# Fitting a nanobody to a KOW domain

The site posed a mixed chemical problem: exposed aromatic rings and a proline, which offer nonpolar surface, lay beside strands bearing positively charged lysine and arginine. The target was a KOW domain-containing protein from an Acidobacteriota bacterium, possibly just one domain of it. All structures and binding outcomes here were computed, not measured.

Target sequence: MDDELQEKQQRRKPQVFRLGDTVRVLYGPFGSFTGKIEGINQAKSLVKVKVAIFGRDKPLKLNFRAVEKVSDP

Starting nanobody: QVQLQESGGGLVQPGGSLRLSCAASGSSISDLAVGWYRQDPGKGRELVALILTDGDTFYAGSVKGRFTISRDNAKNTVYLEMSSLKPEDTAVYYCNAGLVLGDQLIDSFWGQGTQVTVSS

Here is the predicted structure of the unmutated complex.
């Protein structure tokens, strides 16, 4: 049942995502990897992030709640 | 809720082979991105192999050419076939699954781990 997760994610704000922002992936087997935002679908709450995994770039579609913006190093 | 159960670990001689299994329940493996991690005592977990929902695979340089990740949708299981094992591969191996619904990563789950020991 996804209702509790959806409510928790809906109450999370106030990240404003922009093309080129660096984000960290929060969930899944690529957690802690970072990548740059290449696309944003506000209606579906998705970002397309180019994540480098073992030297290969992989564009991933991730929900806003699965990423967080990071300060540039 | 997705649950993962690893198996297949054990004691093996250098140069040997093992196949680890990560059996999933609570979701179809076709909706999961799965990674195998390993951990030495006192250290963080290191990703060694990854299979995405589209079937693409990734390997750490230290295991490339020796380990193969695959999945069997009928058995709802992800495998890590390890060959040419070295003492440095000794670790607890964990699988991690990210649940992907509608092209969205919504949660992740860890298994309990299975010990692999490579020693003569």
């Amino acid at each position: 049942m996804d209702d509790e997760l959806q409510e928790k994610q809906q109450r999370r704000k106030p990240q404003v995502f922009r093309l080129g922002d660096t984000v960290r992936v929060l969930y899944g087997p690529f957690g802690s990897f970072t990548g740059k935002i290449e696309g944003i679908n506000q209606a579906k709450s998705l970002v397309k992030v180019k994540v480098a995994i073992f030297g290969r770039d992989k564009p991933l579609k991730l929900n806003f709640r699965a990423v967080e913006k990071v300060s540039d190093p | 809720q997705v649950q993962l159960q690893e198996s297949g670990g054990g004691l093996v001689q250098p140069g040997g082979s093992l196949r680890l299994s990560c059996a999933a329940s609570g979701s179809s493996i076709s909706d999961l991105a799965v990674g195998w991690y390993r951990q030495d005592p006192g250290k963080g977990r290191e990703l060694v192999a990854l299979i995405l929902t589209d079937g693409d695979t990734f390997y750490a340089g230290s295991v490339k050419g020796r380990f193969t990740i695959s999945r069997d949708n009928a058995k709802n299981t992800v495998y890590l076939e390890m060959s040419s094992l070295k003492p440095e591969d000794t670790a607890v191996y964990y699988c991690n699954a990210g649940l992907v619904l509608g092209d969205q990563l919504i949660d992740s789950f860890w298994g309990q781990g299975t010990q692999v020991t490579v020693s003569s």

Residues are numbered sequentially along each chain, not by an antibody scheme. Each candidate was compared with the working design, the best so far, and every change was in the binder.

## 1. Positions 32, 56 and 58

Leu32 to Tyr, Asp56 to Ser and Phe58 to Asp were predicted to bind worse, with no reliable pose. In CDR2, Asp56 had formed salt bridges with target Arg56 and Lys58, while Phe58 lay against both and target Ile53. Losing that charge and ring may have mattered. Leu32 had made no steady contact.

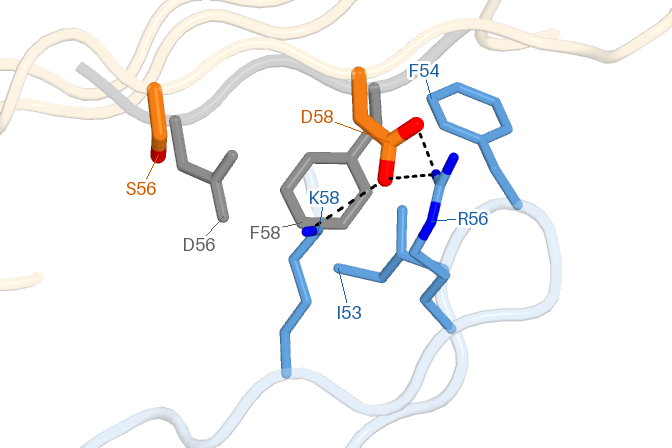
Phe58 to Asp and Asp56 to Ser near target Ile53, Phe54, Arg56 and Lys58, with old side chains gray, new ones orange and target residues blue. The close-ups each come from a single predicted structure, whose polar contacts are dashed; only those that persist from model to model count as bonds in the text.

## 2. Positions 33, 34 and 56

Ala33 to Leu, Val34 to Trp and Asp56 to Gln were computed to be unfavorable, and the complex could not be placed confidently. In CDR1, Ala33 had touched target Phe30 and Val34 had grazed Pro29. Tryptophan may have been too bulky, and neutral glutamine could not replace the salt bridges.

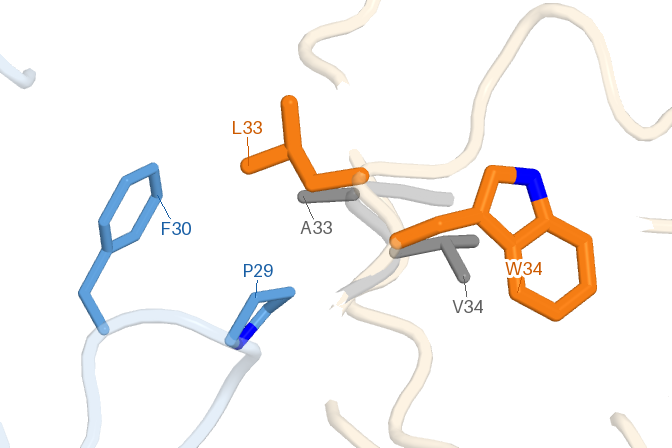
Ala33 to Leu and Val34 to Trp beside target Pro29 and Phe30.

## 3. Positions 58, 98 and 104

With Phe58 to Trp, Gly98 to Val and Gln104 to Thr, predicted binding weakened and the pose became uncertain. In CDR3, Gly98 had skimmed target Pro29, and Gln104 had rested on Leu46 and Asn63. Crowding at 58 or 98 was plausible but unproven.

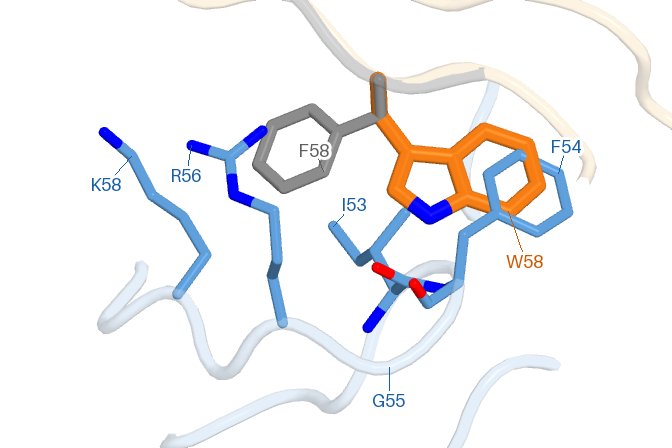
Phe58 to Trp, overlaid on the earlier pose, near target Ile53, Phe54, Arg56 and Lys58.

## 4. Positions 98, 103 and 108

Gly98 to Glu, Asp103 to Arg and Ser108 to Trp were predicted to bind worse. Glu98 met target Tyr27 and hydrogen-bonded to the Gly28 backbone, as Ser108 formerly had. Trp108 lay on target Gly28 and Pro29, Arg103 made only glancing contacts, and binder Gln104 lost target Leu46. The added bulk may have displaced CDR3.

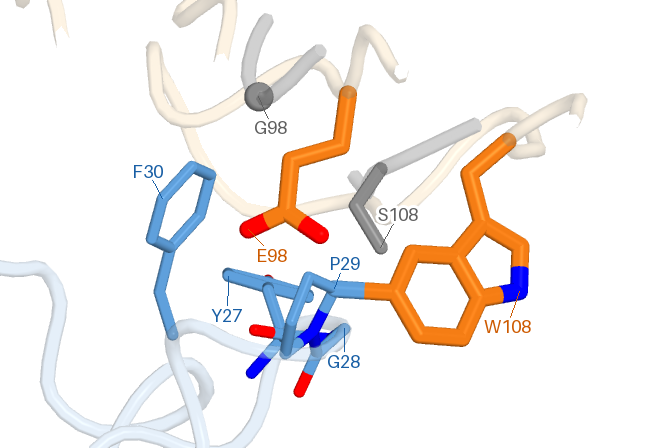
Gly98 to Glu and Ser108 to Trp along target Tyr27, Gly28, Pro29 and Phe30.

## 5. Positions 50, 54 and 98

Leu50 to Phe, Asp54 to Tyr and Gly98 to Arg were computed to be strongly unfavorable, leaving no trustworthy pose. Leu50 had nestled against target Pro29, Phe30 and Ile53, and Asp54 had paired with target Lys58. The candidate gave up that pairing and added positive charge opposite an already basic site.

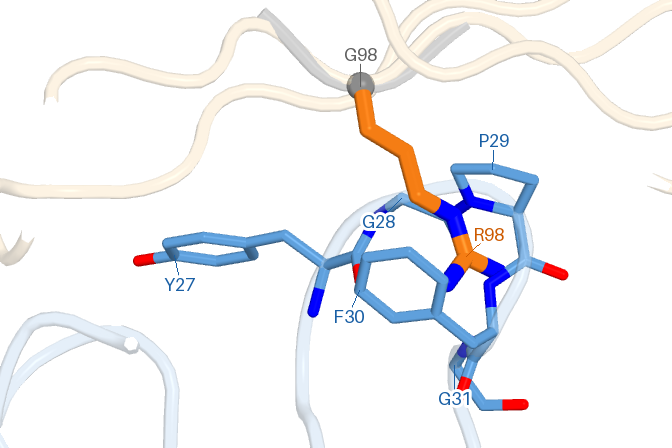
Gly98 to Arg, overlaid on the earlier pose, near target Tyr27 through Gly31.

## 6. Positions 58, 103 and 104

Phe58 to Tyr, Asp103 to Gly and Gln104 to Tyr left predicted binding essentially unchanged. Tyr58 kept the old ring's partners and added target Phe54, while Tyr104 exchanged target Asn63 for Lys61, which residue 103 still only brushed. Binder Ile106 gained a backbone hydrogen bond to target Tyr27, but binder Asp56 lost its bridge to Arg56. Gains and losses perhaps cancelled, and the starting design stayed.

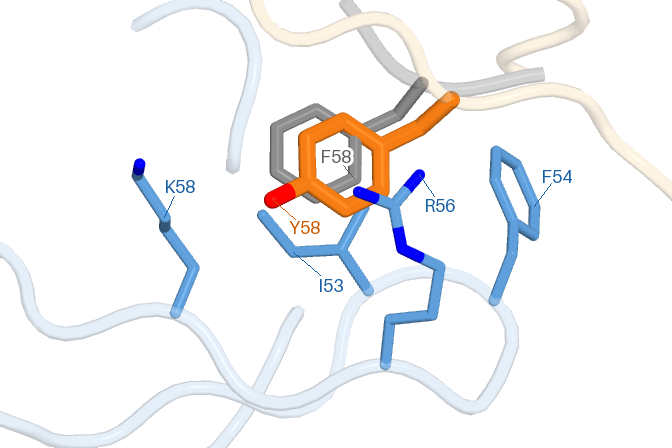
Phe58 to Tyr among target Ile53, Phe54, Arg56 and Lys58.

## 7. Positions 52, 106 and 108

Leu52 to Phe, Ile106 to Leu and Ser108 to Ala were predicted to bind better. In CDR2, Phe52 retained target Phe30 and Lys58 and also reached Ile53 and Leu60, suggesting that the ring filled spare hydrophobic space. Residue 106 still grazed target Tyr27, and Ala108 gave up the hydrogen bond to Gly28. No change was isolated, and all three entered the working design.

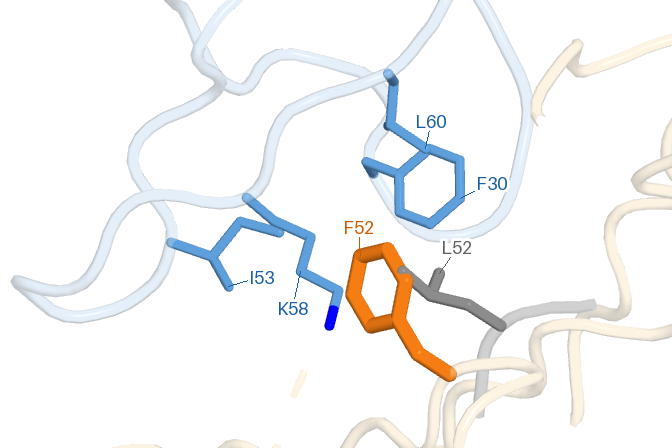
Leu52 to Phe among target Phe30, Ile53, Lys58 and Leu60.

## 8. Positions 33, 57 and 104

For Ala33 to Phe, Thr57 to Leu and Gln104 to Leu, the prediction was weaker binding. Binder Phe33 extended from target Phe30 to Pro29 and Leu60, but binder Leu105 lost Phe30. Leu57 preserved the backbone hydrogen bond to target Arg56, and Leu104 kept Leu46 and Lys61. These contacts did not clearly explain the decline.

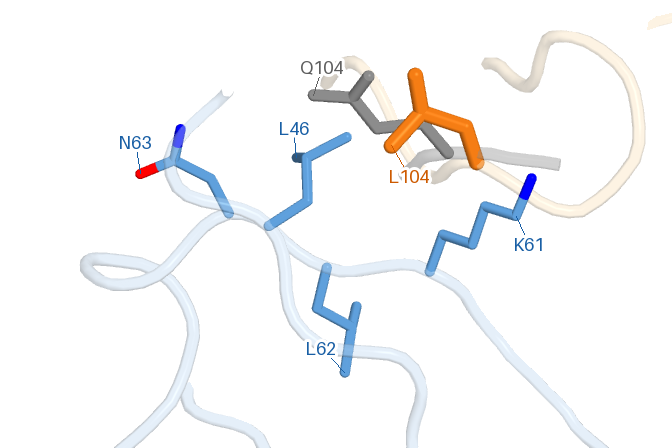
Gln104 to Leu near target Leu46, Lys61, Leu62 and Asn63.

## 9. Positions 28, 57 and 102

Ser28 to Pro, Thr57 to Leu and Gly102 to Asp were computed to be favorable. Where glycine had scarcely reached target Lys61, Asp102 made a salt bridge and a backbone hydrogen bond, a plausible source of the gain. Residue 28 remained out of steady contact, Leu57 kept its bond to target Arg56, and binder Phe52 lost target Ile53. This became the working design.

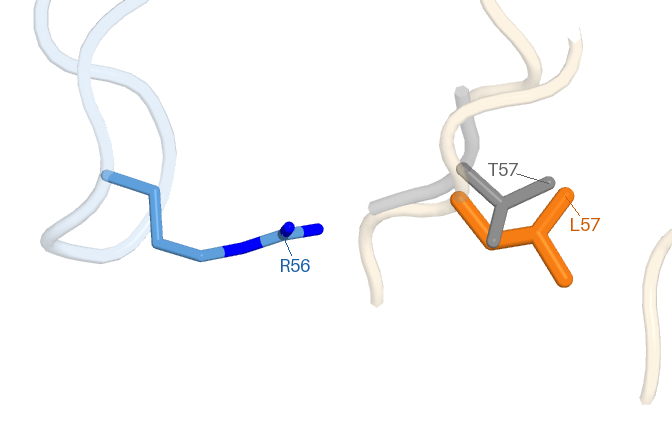
Thr57 to Leu beside target Arg56.

## 10. Positions 56, 59 and 96

Asp56 to Met, Tyr59 to Phe and Asn96 to Phe were predicted to bind far worse, without a dependable pose. Methionine removed the charge facing target Arg56 and Lys58. Asn96, in CDR3, had sat against target Gly28 and Pro29, perhaps leaving no room for a ring. Tyr59 had only grazed target Phe54.

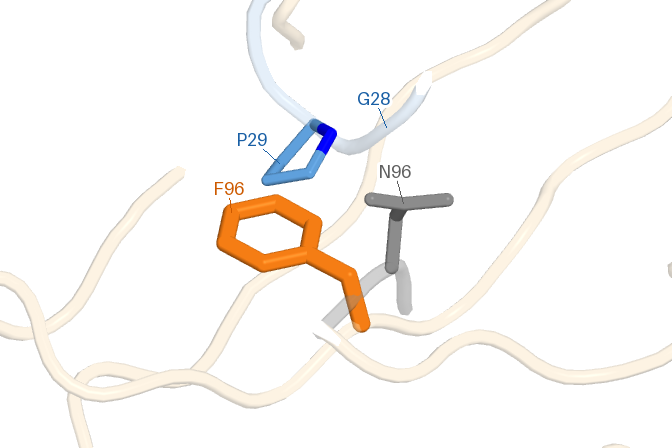
Asn96 to Phe near target Gly28 and Pro29.

## 11. Positions 33 and 96

Ala33 to Phe with Asn96 to Ala was predicted to bind more tightly, and both were carried forward. Binder Phe33 added target Leu60 to its Phe30 contact, while residue 96 moved from Gly28 and Pro29 to Pro29 and Phe30. Binder Tyr37 shifted its packing from target Pro29 to Phe30, and binder Leu50 traded Pro29 and Ile53 for target Phe33. Since the same ring appeared in candidate 8, its value may depend on its neighbors, with alanine possibly making room.

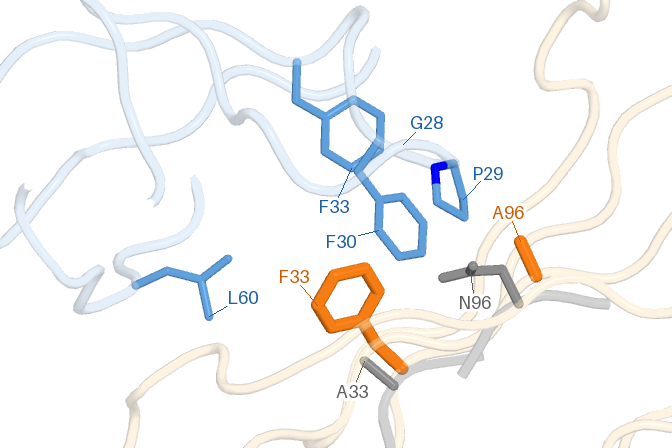
Ala33 to Phe and Asn96 to Ala near target Gly28, Pro29, Phe30, Phe33 and Leu60.

## 12. Positions 58 and 104

Predicted binding fell sharply with Phe58 to Asp and Gln104 to Tyr. Asp58 formed a salt bridge with target Arg56 and touched Phe54, but lost Ile53 and Lys58. Tyr104 added target Leu62, while binder Tyr37, Leu50 and Phe52 changed partners. Tyr104 had been tolerated in candidate 6, so the missing ring at 58 was the likelier cause.

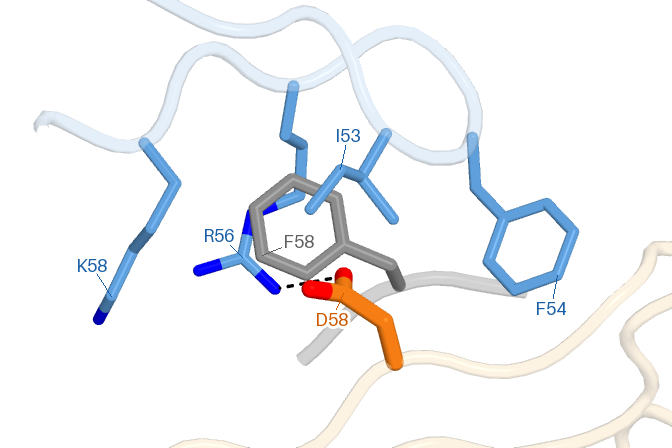
Phe58 to Asp among target Ile53, Phe54, Arg56 and Lys58.

## 13. Positions 33, 107 and 109

Phe33 to Asn, Asp107 to Glu and Phe109 to Lys were computed to be highly unfavorable, and no convincing pose emerged. Small, polar asparagine was probably a poor substitute for the ring against target Phe30 and Leu60. The two CDR3 residues had only brushed target Tyr27 and Pro29, respectively.

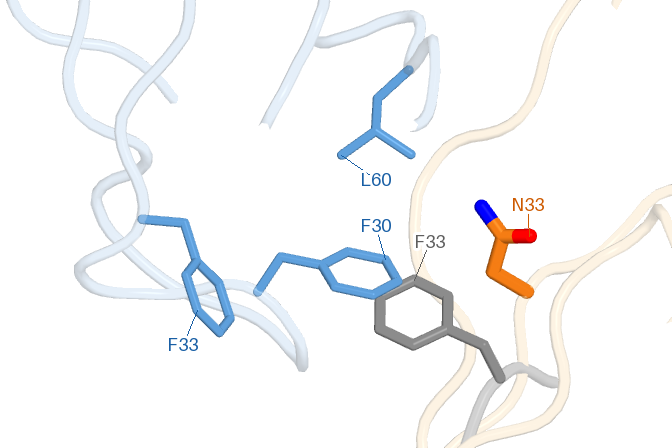
Binder Phe33 to Asn near target Phe30, Phe33 and Leu60.

## 14. Positions 33, 56 and 103

Phe33 to Trp, Asp56 to Ser and Asp103 to Gly were predicted to bind much more weakly. The pose shifted, and Trp33 exchanged target Leu60 for Pro29. Ser56 offered a hydrogen bond to target Lys58 in place of the salt bridges. Gly103 lost the packing and backbone bond that Asp103 had by then established with target Lys61. Any of these could have contributed.

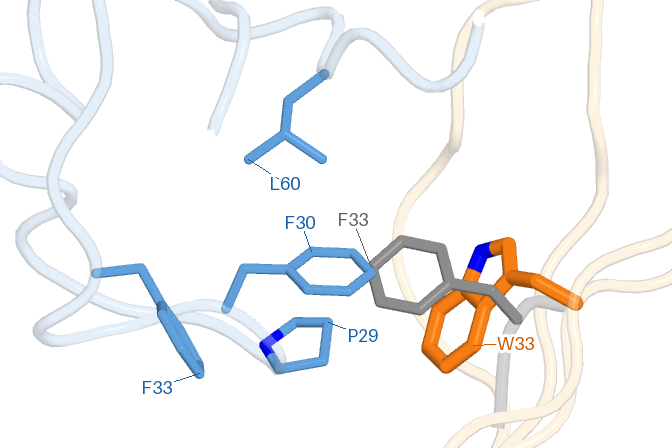
Binder Phe33 to Trp near target Pro29, Phe30, Phe33 and Leu60.

## 15. Positions 98, 102 and 103

Gly98 to Glu, Asp102 to Pro and Asp103 to Asn were predicted to bind far worse, with the pose unresolved. Gly98 had lain just beside target Phe30. Both acids near target Lys61 disappeared, although Asp102 had by then barely reached it, and proline may have distorted the backbone pairing at neighboring 103.

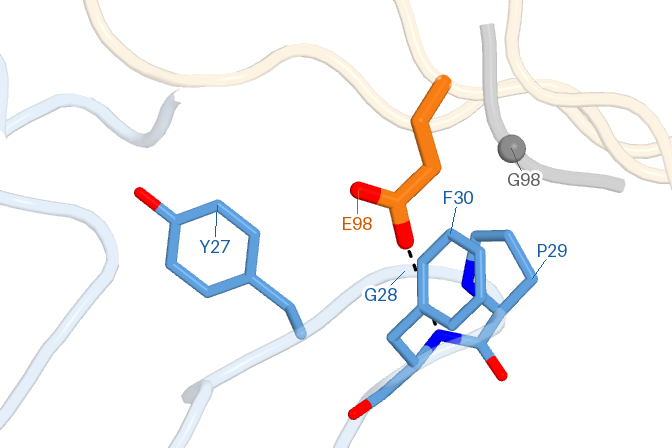
Gly98 to Glu along target Tyr27, Gly28, Pro29 and Phe30.

## 16. Positions 58 and 98

Phe58 to Leu and Gly98 to Trp were computed to be very unfavorable. Leu58 held target Ile53 and Arg56 but lost Lys58, while Trp98 pressed on Gly28 and Pro29. The pose moved, and binder Asp54 lost its bridge to target Lys58. The large indole may have pushed the binder out of register.

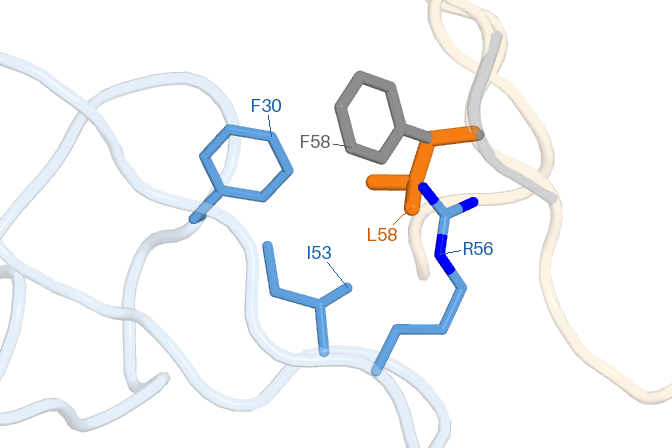
Phe58 to Leu near target Phe30, Ile53 and Arg56, with the old binder overlaid on the new pose.

## 17. Positions 102, 103 and 106

Asp102 to Ser, Asp103 to Ser and Leu106 to Ile were predicted to bind much worse. Ser102 made no steady contact, Ser103 lost the backbone pairing with target Lys61, and Ile106 lost a backbone hydrogen bond to target Tyr27. Binder Val100 also left target Leu60, suggesting that CDR3 had loosened as a whole.

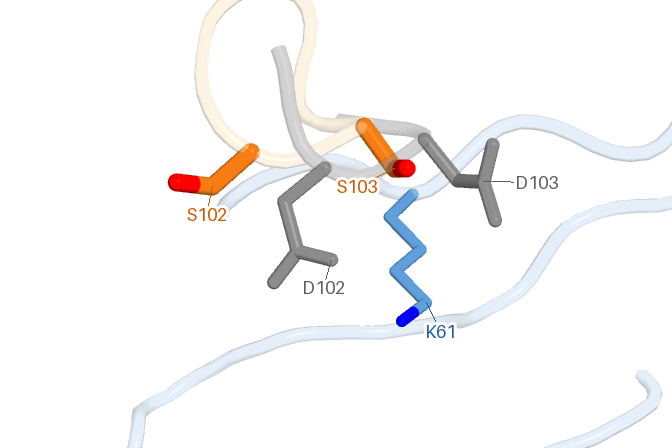
Asp102 to Ser and Asp103 to Ser beside target Lys61.

## What the predictions favored

Candidate 11 was the best overall, with a confidently modelled interface and far better predicted binding than the start. It carried Pro28, Phe33, Phe52, Leu57, Ala96, Asp102, Leu106 and Ala108.

Final nanobody: QVQLQESGGGLVQPGGSLRLSCAASGSPISDLFVGWYRQDPGKGRELVALIFTDGDLFYAGSVKGRFTISRDNAKNTVYLEMSSLKPEDTAVYYCAAGLVLDDQLLDAFWGQGTQVTVSS

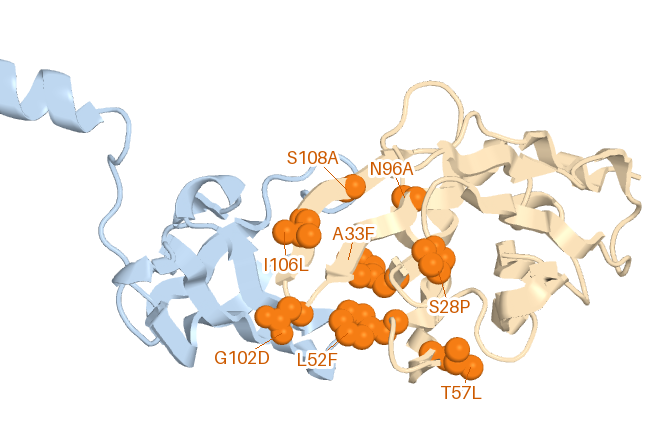
The final complex, with the target pale blue, the binder pale orange and side chains differing from the start as orange spheres.

Because changes came in groups, these preferences remain inferences. The predictions favored phenylalanines at binder 33 and 52 against target Leu60, with small residues at 96 and 108 beside target Pro29 and Phe30. Binder Tyr37 hydrogen-bonded to the target Pro29 backbone, while Leu47, Leu50 and Ala60 covered target Phe33 and Phe54.

Opposite target Arg56 and Lys58, they favored aspartates at binder 54 and 56 and a ring at 58, phenylalanine or perhaps tyrosine. In CDR3, they favored acids at 102 and 103 near target Lys61, with leucines at 105 and 106 and backbone hydrogen bonds to target Tyr27 and Lys61.

The changes to avoid were any side chain at binder Gly98, neutral replacements for Asp56, a nonaromatic residue at 58, a ring at 96, and asparagine or tryptophan at 33. Every candidate containing one was predicted to bind worse, even when it added contacts.